Side-chain substitutions in a minibinder against RecX

A tyrosine in a loop is the most distinctive residue of this site on OraA/RecX, a Eubacteriales SOS response regulator that interacts with RecA. Around it lie a glycine-containing loop and helices bearing lysine and arginine. Nothing here was measured: the structures were predicted, and each change was judged by how a model rated the interface.

Target sequence: MSDNSSTKEAVTCAIRHIGTGVYSSGKIRIYLIQKGYSDSVSTDAVKHLVATGYIDDMRASRKVLAARSGKKQESRQYIYKRLLEAGIDSNCADDIVATLDCDAHTCLQLYIASFSGGNRDDYYDREDEFYKLAQLRGYNIETARTAYKMFLDSI

Starting binder, 69 residues: NSSSESDEELLEELEGIYKELKNTYNELEDELRDLQRSGGDPEEIEEVKEEIDDVEYRIRVLKKLMDEL

Folding the sequences together gives this model.
């Protein structure tokens, strides 16, 4: 059986599995391997589906990004890791991260979402709470400090 | 050689999927209409609109892929 015939079968198998859903290229490749297609056939099938736009990692990334927003906002570095874990192609993940706001701004948005409803006096001298949260979300200390000052100025 | 009997079987299978997508599109449009008529939750309305956009895009790309066969 030729690679072209096997690839066409794998493409059709992937399309049926996708249905109306949105899947990353990495998730579909793994699915095809689990269905018994070779690594090379699975890779070629996914490459074809990406080339035609049937698999679109940009569209697949939307839920990953949404899950890391607001109170769950993370740094660019952590979001990059999440995209790779979700099966987003590394080049696409690089492009996505390049379009995100800078860490200082997204860290500020994390603080606004997490500490809303008070005034400056409620949060003065509580910077350790902010820094701990920021570090858990992948922000470095200089970014956390900058965002904290921005947060106090915004309220 | 890509026009073999197996290519015809694959195309027929893809046509079935295309019909399923068109049916899903119609169902989603009906759901959207019902939500809008009843003054449904704005967040739910936006989710259905996003689903419609995804299905519409997928129908368009699937048609192009079927034309390659």
């Amino acid at each position: 059986m030729s690679d072209n015939s096997s690839t066409k079968e794998a493409v059709t198998c992937a399309i049926r599995h996708i249905g109306t859903g949105v899947y990353s290229s990495g998730k579909i490749r793994i699915y095809l391997i689990q269905k018994g297609y070779s690594d090379s056939v699975s890779t070629d099938a996914v490459k074809h589906l990406v080339a035609t736009g049937y698999i679109d990692d940009m569209r697949a990334s939307r839920k990953v990004l949404a899950a890391r927003s607001g109170k769950k906002q993370e740094s660019r570095q952590y979001i990059y890791k999440r995209l790779l874990e979700a099966g987003i192609d590394s080049n696409c993940a690089d492009d996505i991260v390049a379009t995100l706001d800078c860490d200082a701004h997204t860290c500020l948005q994390l603080y606004i979402a997490s500490f809303s409803g008070g005034n400056r006096d409620d949060y003065y001298d509580r910077e350790d709470e902010f820094y701990k949260l920021a570090q858990l979300r992948g922000y470095n200390i200089e970014t956390a400090r900058t965002a904290y000052k921005m947060f106090l100025d915004s309220i | 050689n890509s026009s073999s009997e197996s290519d015809e079987e694959l195309l027929e299978e893809l046509e079935g999927i295309y019909k399923e997508l068109k049916n899903t599109y119609n169902e989603l449009e009906d759901e959207l209409r019902d939500l809008q008529r009843s003054g449904g939750d704005p967040e739910e309305i936006e989710e259905v609109k996003e689903e419609i956009d995804d299905v519409e895009y997928r129908i368009r790309v699937l048609k192009k892929l079927m034309d390659e066969l």

In the starting model, the binder's first helix lay along the target's K8, T12, I15 and R16. Its second helix ran past the target's H48, T52 and Y54 to R59 and R62. Each candidate was compared with the baseline, meaning the best design up to that point. Substitutions always refer to the binder.

The first candidate, S2G, made no difference in silico. This position in the binder's N-terminal loop had no steady target contact as serine or glycine, so the starting design remained the baseline.

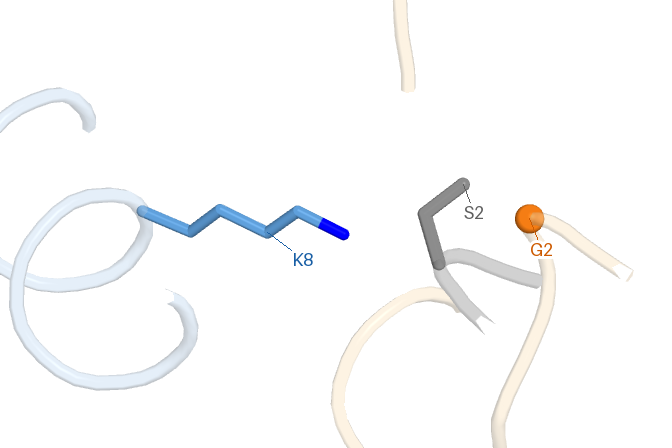
S2G near target K8, with the old side chain in gray, the new one in orange and target residues in blue. The close-ups each come from a single predicted structure, whose polar contacts are dashed; some don't hold up in repeat predictions, and the text doesn't count them.

D54N, in the second helix, also came out about level and was not kept. The aspartate had formed salt bridges with the target's R59 and R62, whereas asparagine hydrogen-bonded to R59 and rested against V22. A neutral group of the same size apparently sufficed, even with some packing lost elsewhere.

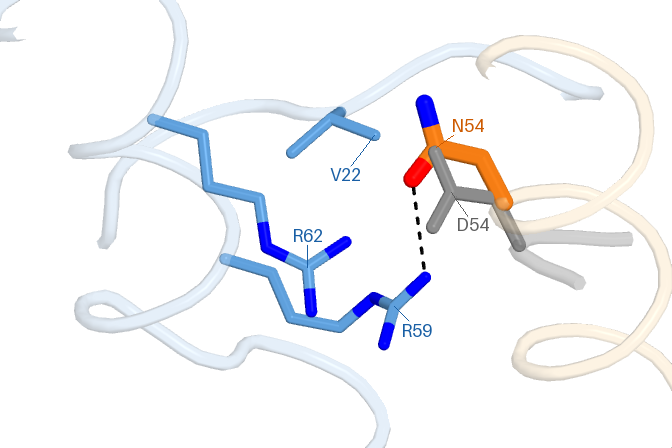
D54N with target V22, R59 and R62.

Next came E13D in the first helix, which was expected neither to help nor to hurt. The shorter acid no longer touched the target's T12 but kept the salt bridge to R16. Some of the second helix's hydrogen bonds to the target backbone changed partners, and the baseline stood.

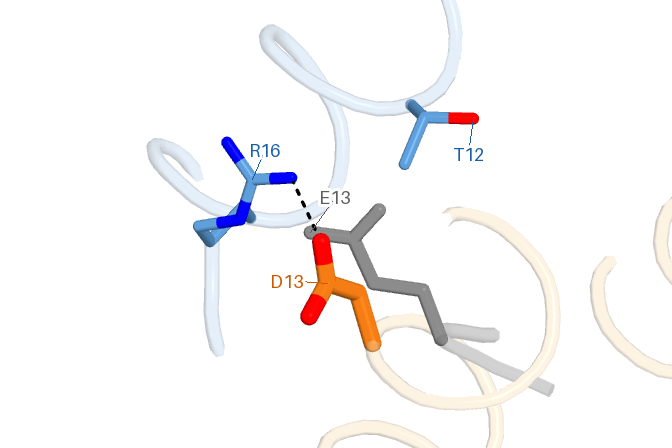
E13D with target T12 and R16.

R58K, in the second helix, outperformed the baseline by a wide margin in silico and replaced it. Arginine had lain against the target's Y54 and hydrogen-bonded to the backbone of G21 and Y54. Lysine kept the packing and the G21 bond, while the binder's D54 gained contact with target V22. The slimmer end of lysine may fit between the target's loops more easily than a broad guanidinium group, although the contacts alone hardly explain so large a gain.

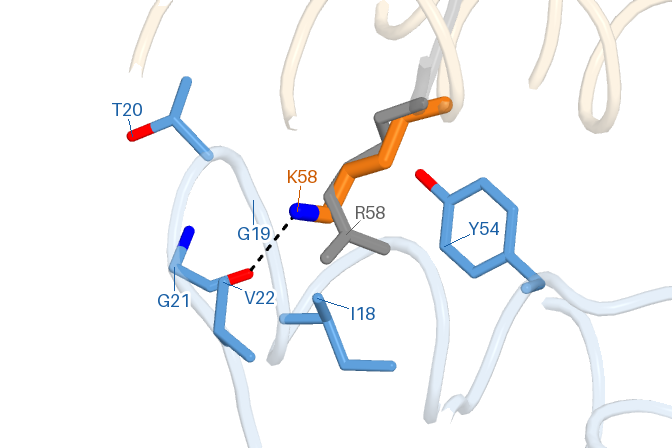
R58K with target I18, G19, T20, G21, V22 and Y54.

With E47R, the prediction stayed about the same. Neither side chain at this second-helix position made steady contact with the target, which probably explains why reversing the charge mattered so little. The glutamate stayed.

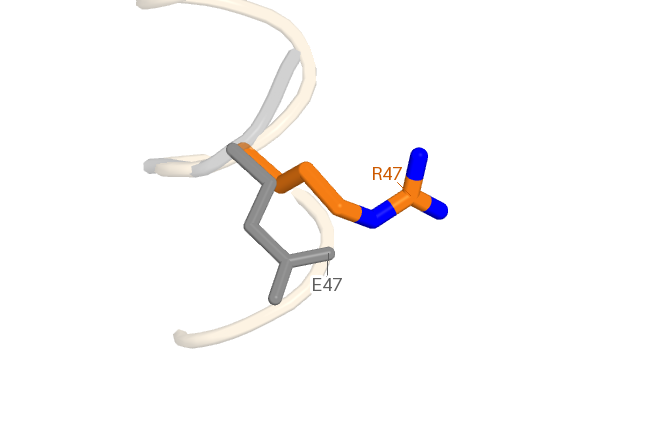
E47R, with no target residue close enough to be drawn.

D54Q underperformed in silico and was dropped. Glutamine leaned on the target's R59 but gave up the aspartate's contact with V22 and its salt bridges to R59 and R62. The binder's neighbouring D53 also lost its bridge to R59. Since asparagine had been tolerated on the earlier baseline, the extra length seems a likelier cause than the missing charge.

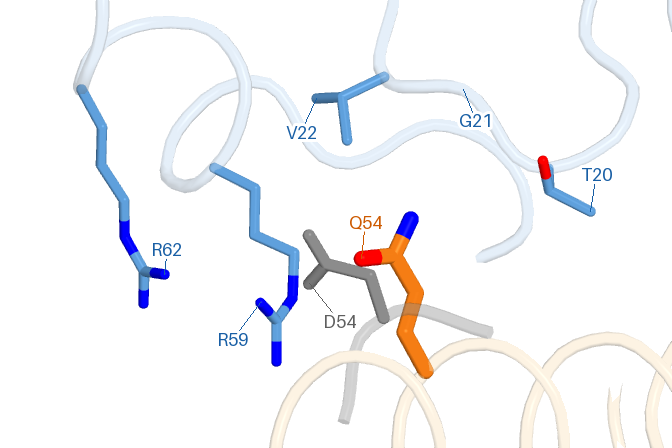
D54Q with target T20, G21, V22, R59 and R62.

The first-helix substitution L14V was expected to hurt, so leucine was retained. It had packed against the target's T12 and I15, while valine only grazed I15. The shorter, beta-branched side chain presumably could not fill this nonpolar spot, and contacts gained by the second helix did not compensate.

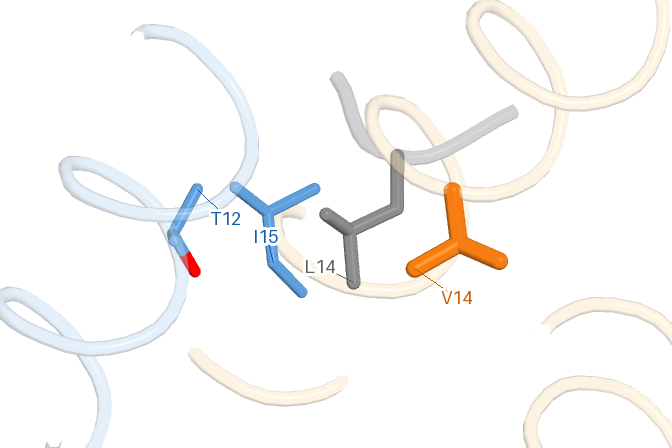
L14V with target T12 and I15.

L69M, at the binder's C-terminus, outperformed the baseline in silico and was carried forward. Leucine had rested on the target's K8, which methionine scarcely reached, and far away the binder's E50 gained a salt bridge to target R62. These contacts offer no clear explanation for the improvement.

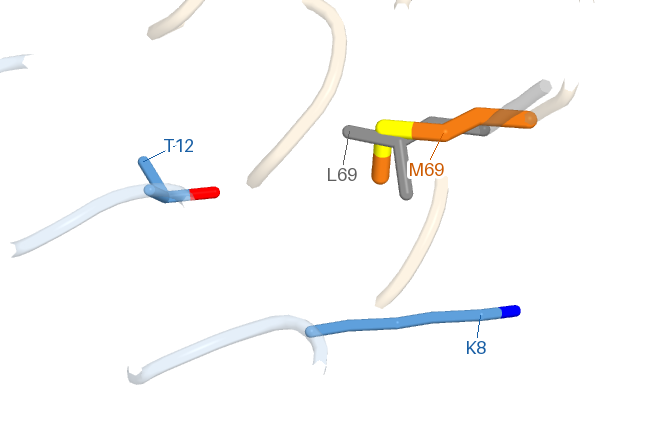
L69M with target K8 and T12.

N1S, Y57I and K58H arrived together and were expected to help, giving a new baseline. The N-terminal residue had no steady target contact in either form. In the second helix, isoleucine kept the tyrosine's packing on target R59 but lost its contacts with G53, including a backbone hydrogen bond. Histidine preserved the lysine's bond to the target's G21 backbone and its packing on T20 and Y54, and also reached I18.

A compact ring that can both pack and donate a hydrogen bond plausibly suits that recess, but no substitution was tested alone, so none can take the credit. Meanwhile, the binder's D54 paired with target K63, and salt bridges to R59 and R62 were lost, suggesting that those particular pairings were dispensable.

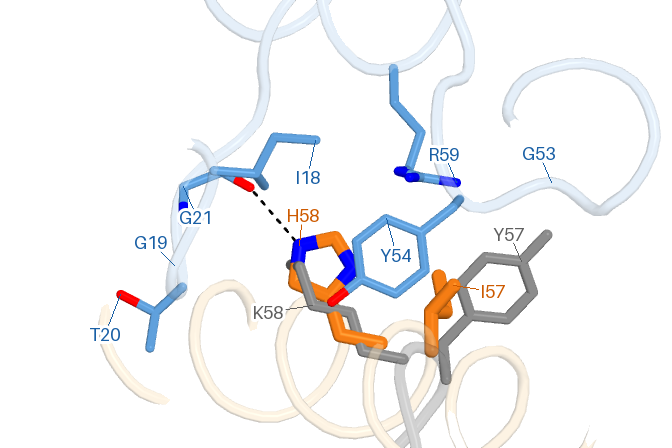
K58H and Y57I with target I18, G19, T20, G21, G53, Y54 and R59.

The candidate combining E13F, L21I and V61Y underperformed badly in silico and was discarded. Phenylalanine lay against the target's R16 with no charge to pair with it. Isoleucine, further along the first helix, only brushed the target's G19, T20 and Y54, as leucine had. In the second helix, tyrosine added target G53 to the valine's contacts with T52 and Y54, while the binder's H58 lost touch with I18. The bulky tyrosine may have disturbed the nearby histidine, though the blame cannot be divided.

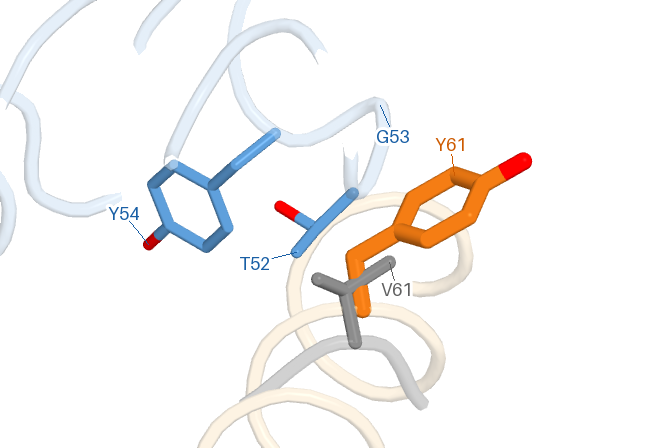
V61Y with target T52, G53 and Y54.

I17V ran about even with the baseline and was not adopted. Valine packed from the first helix onto the target's I15 and R16 just as isoleucine had, so a slightly smaller nonpolar residue seemed adequate. Elsewhere, the binder's V55 lost contact with target T20.

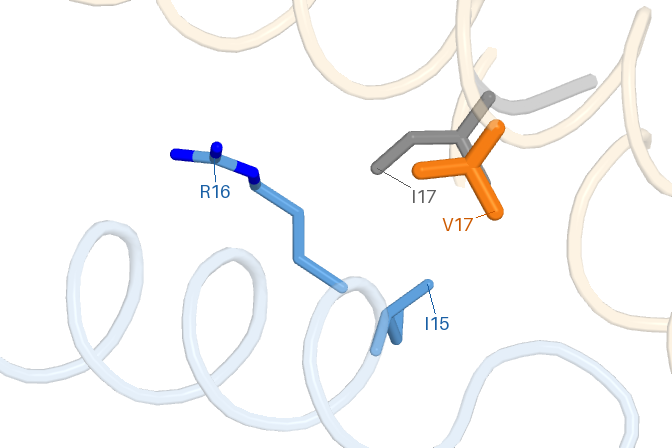
I17V with target I15 and R16.

For L10N, no real change was predicted either, and leucine stayed. It had covered the target's K8, E9 and T12 from early in the first helix, whereas asparagine touched only E9. Packing on this polar stretch evidently contributed little.

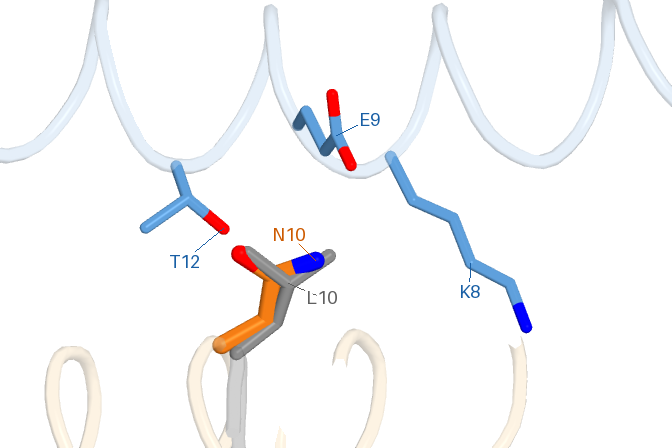
L10N with target K8, E9 and T12.

Together, L10S, E13R and L21K were expected to hurt severely and were rejected. The model could not place this binder with confidence, so no new contacts can be described. All three substitutions lay in the first helix, removing leucines and the acid paired with target R16. Adding positive charge against an already basic surface is a plausible cause, but an untested one.

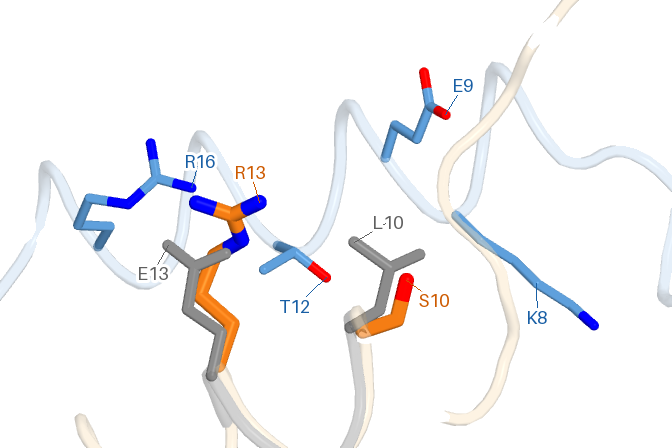
E13R and L10S, laid onto the baseline's pose, with target K8, E9, T12 and R16.

D54N returned on the current baseline and again had no appreciable effect in silico. Asparagine kept the contact with target V22 and exchanged the salt bridge to K63 for a hydrogen bond to R59. Aspartate stayed, but the result supported the idea that a short polar side chain mattered more than charge.

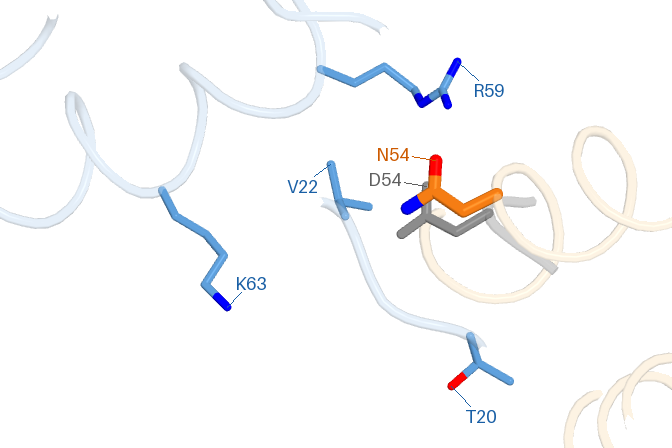
D54N with target T20, V22, R59 and K63.

E13I roughly matched the baseline without displacing it. Isoleucine still packed on the target's T12 but could not form the salt bridge to R16. That bridge therefore looked optional, and its loss alone is unlikely to explain the earlier setbacks involving this position.

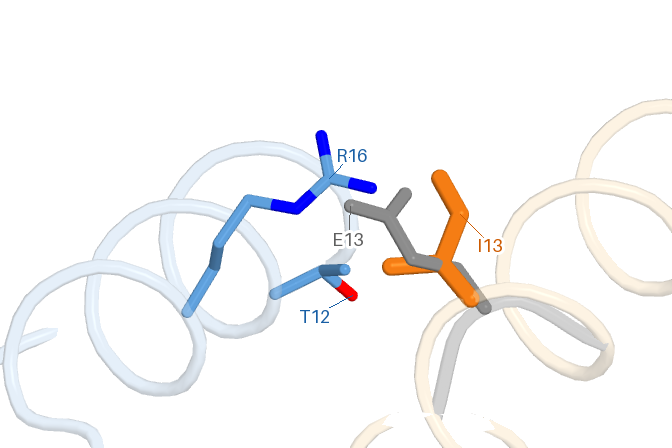
E13I with target T12 and R16.

The set of E13R, L21S and H58Q underperformed sharply in silico and was not kept. Arginine packed on the target's R16 and hydrogen-bonded to its backbone, bringing like charges together, while serine only skimmed T20. Glutamine bonded to the target's G19 backbone instead of G21 and lost the histidine's packing on I18, T20 and Y54. The binder's L10 and L14 also shed contacts. Both helices seemed less well seated, and no single cause can be picked out.

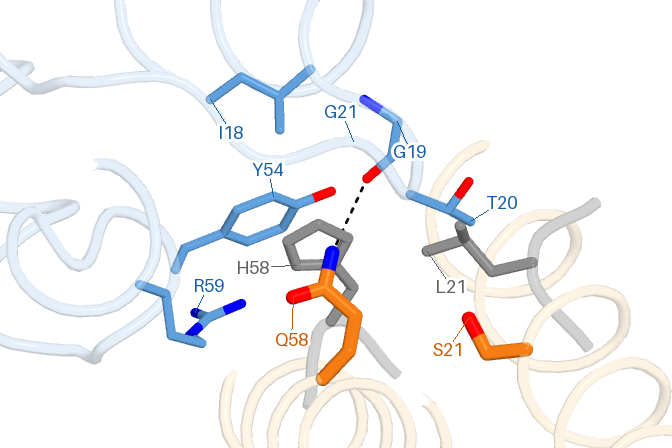
H58Q and L21S with target I18, G19, T20, G21, Y54 and R59.

L10I, L21I and H58F, taken together, were expected to hurt, leaving the baseline in place. The isoleucine at binder position 10 kept target K8 and E9 but lost T12, and the one at 21 packed on T20. Phenylalanine lay against the target's T20, Y54 and R59, but missed I18 and had no side-chain donor for the G21 backbone. The binder's D54 and I57 also lost their previous contacts. A ring alone may be insufficient at position 58, though the isoleucines could have contributed.

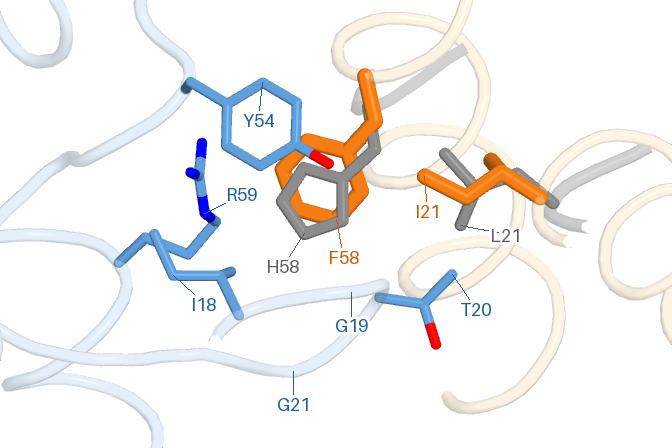
H58F and L21I with target I18, G19, T20, G21, Y54 and R59.

A large drop in silico followed D7Y, E13D and L14Q, all in the first helix, and they were discarded. Tyrosine lost the aspartate's salt bridge to target K8 and found no steady partner, while D13 kept the bridge to R16. Glutamine packed on and hydrogen-bonded to the target's T12 but left I15. E13D had been harmless alone on the starting design, so suspicion falls on the other two, and the earlier L14V result fits a need for leucine's nonpolar reach.

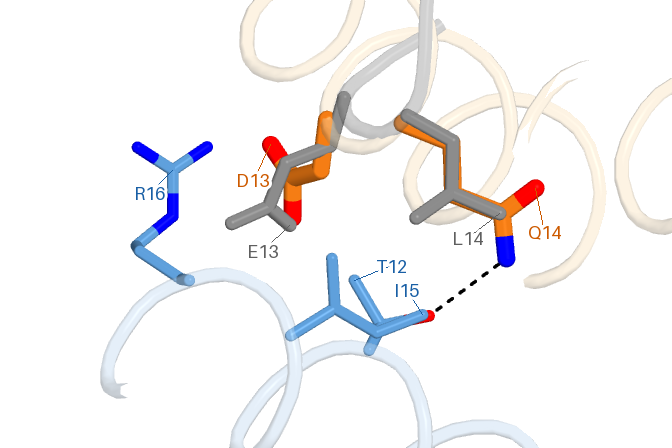
E13D and L14Q with target T12, I15 and R16.

E50G, in the second helix, was predicted to be about neutral and was not adopted. The glutamate had only marginal contact with target K63, and glycine had no steady contact. The binder's D54 also lost its bridge to K63, again suggesting that this charged edge mattered little.

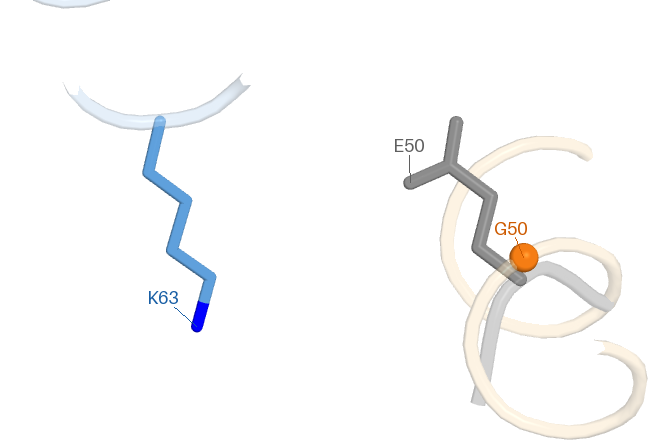
E50G with target K63.

The best design overall carried N1S, Y57I, R58H (by way of lysine) and L69M. It far outperformed the starting design in silico, and its interface was predicted with confidence.

Final sequence: SSSSESDEELLEELEGIYKELKNTYNELEDELRDLQRSGGDPEEIEEVKEEIDDVEIHIRVLKKLMDEM

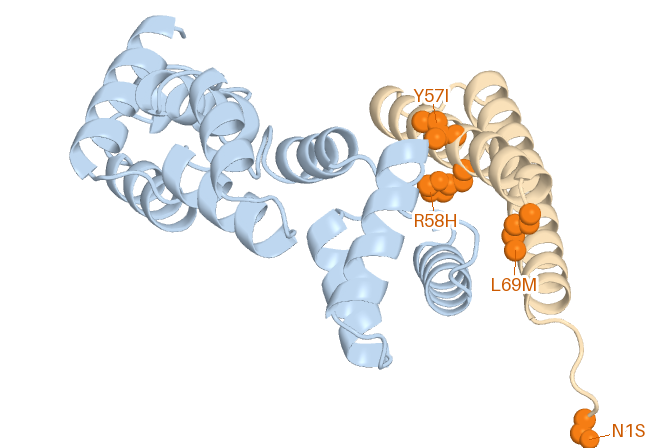
The final complex, with the target in pale blue, the binder in pale orange and side chains that differ from the start as orange spheres.

For this target, the predictions favor a side chain at binder position 58 that packs against the target's T20 and Y54 while hydrogen-bonding to the G21 backbone. Lysine was much better than arginine, and histidine served in the best design, alongside isoleucine at 57. They also favor leucine at binder position 14, covering target T12 and I15, isoleucine or valine at 17, and a short polar residue at 54, either aspartate or asparagine. The binder's V61, L62 and L65 complete the nonpolar face over target I15, H48, T52 and Y54, although none was tested alone. Methionine was preferred to leucine at 69 for unclear reasons.

Binder positions 2, 10, 47 and 50 tolerated the single changes tried, 13 accepted aspartate or isoleucine, and several salt bridges appeared expendable. The predictions argue against shortening binder L14 or lengthening D54 to glutamine. More tentatively, since these came only in combinations, they discourage arginine or phenylalanine at 13, glutamine at 14, glutamine or phenylalanine at 58, tyrosine at 7 or 61, and replacing L21.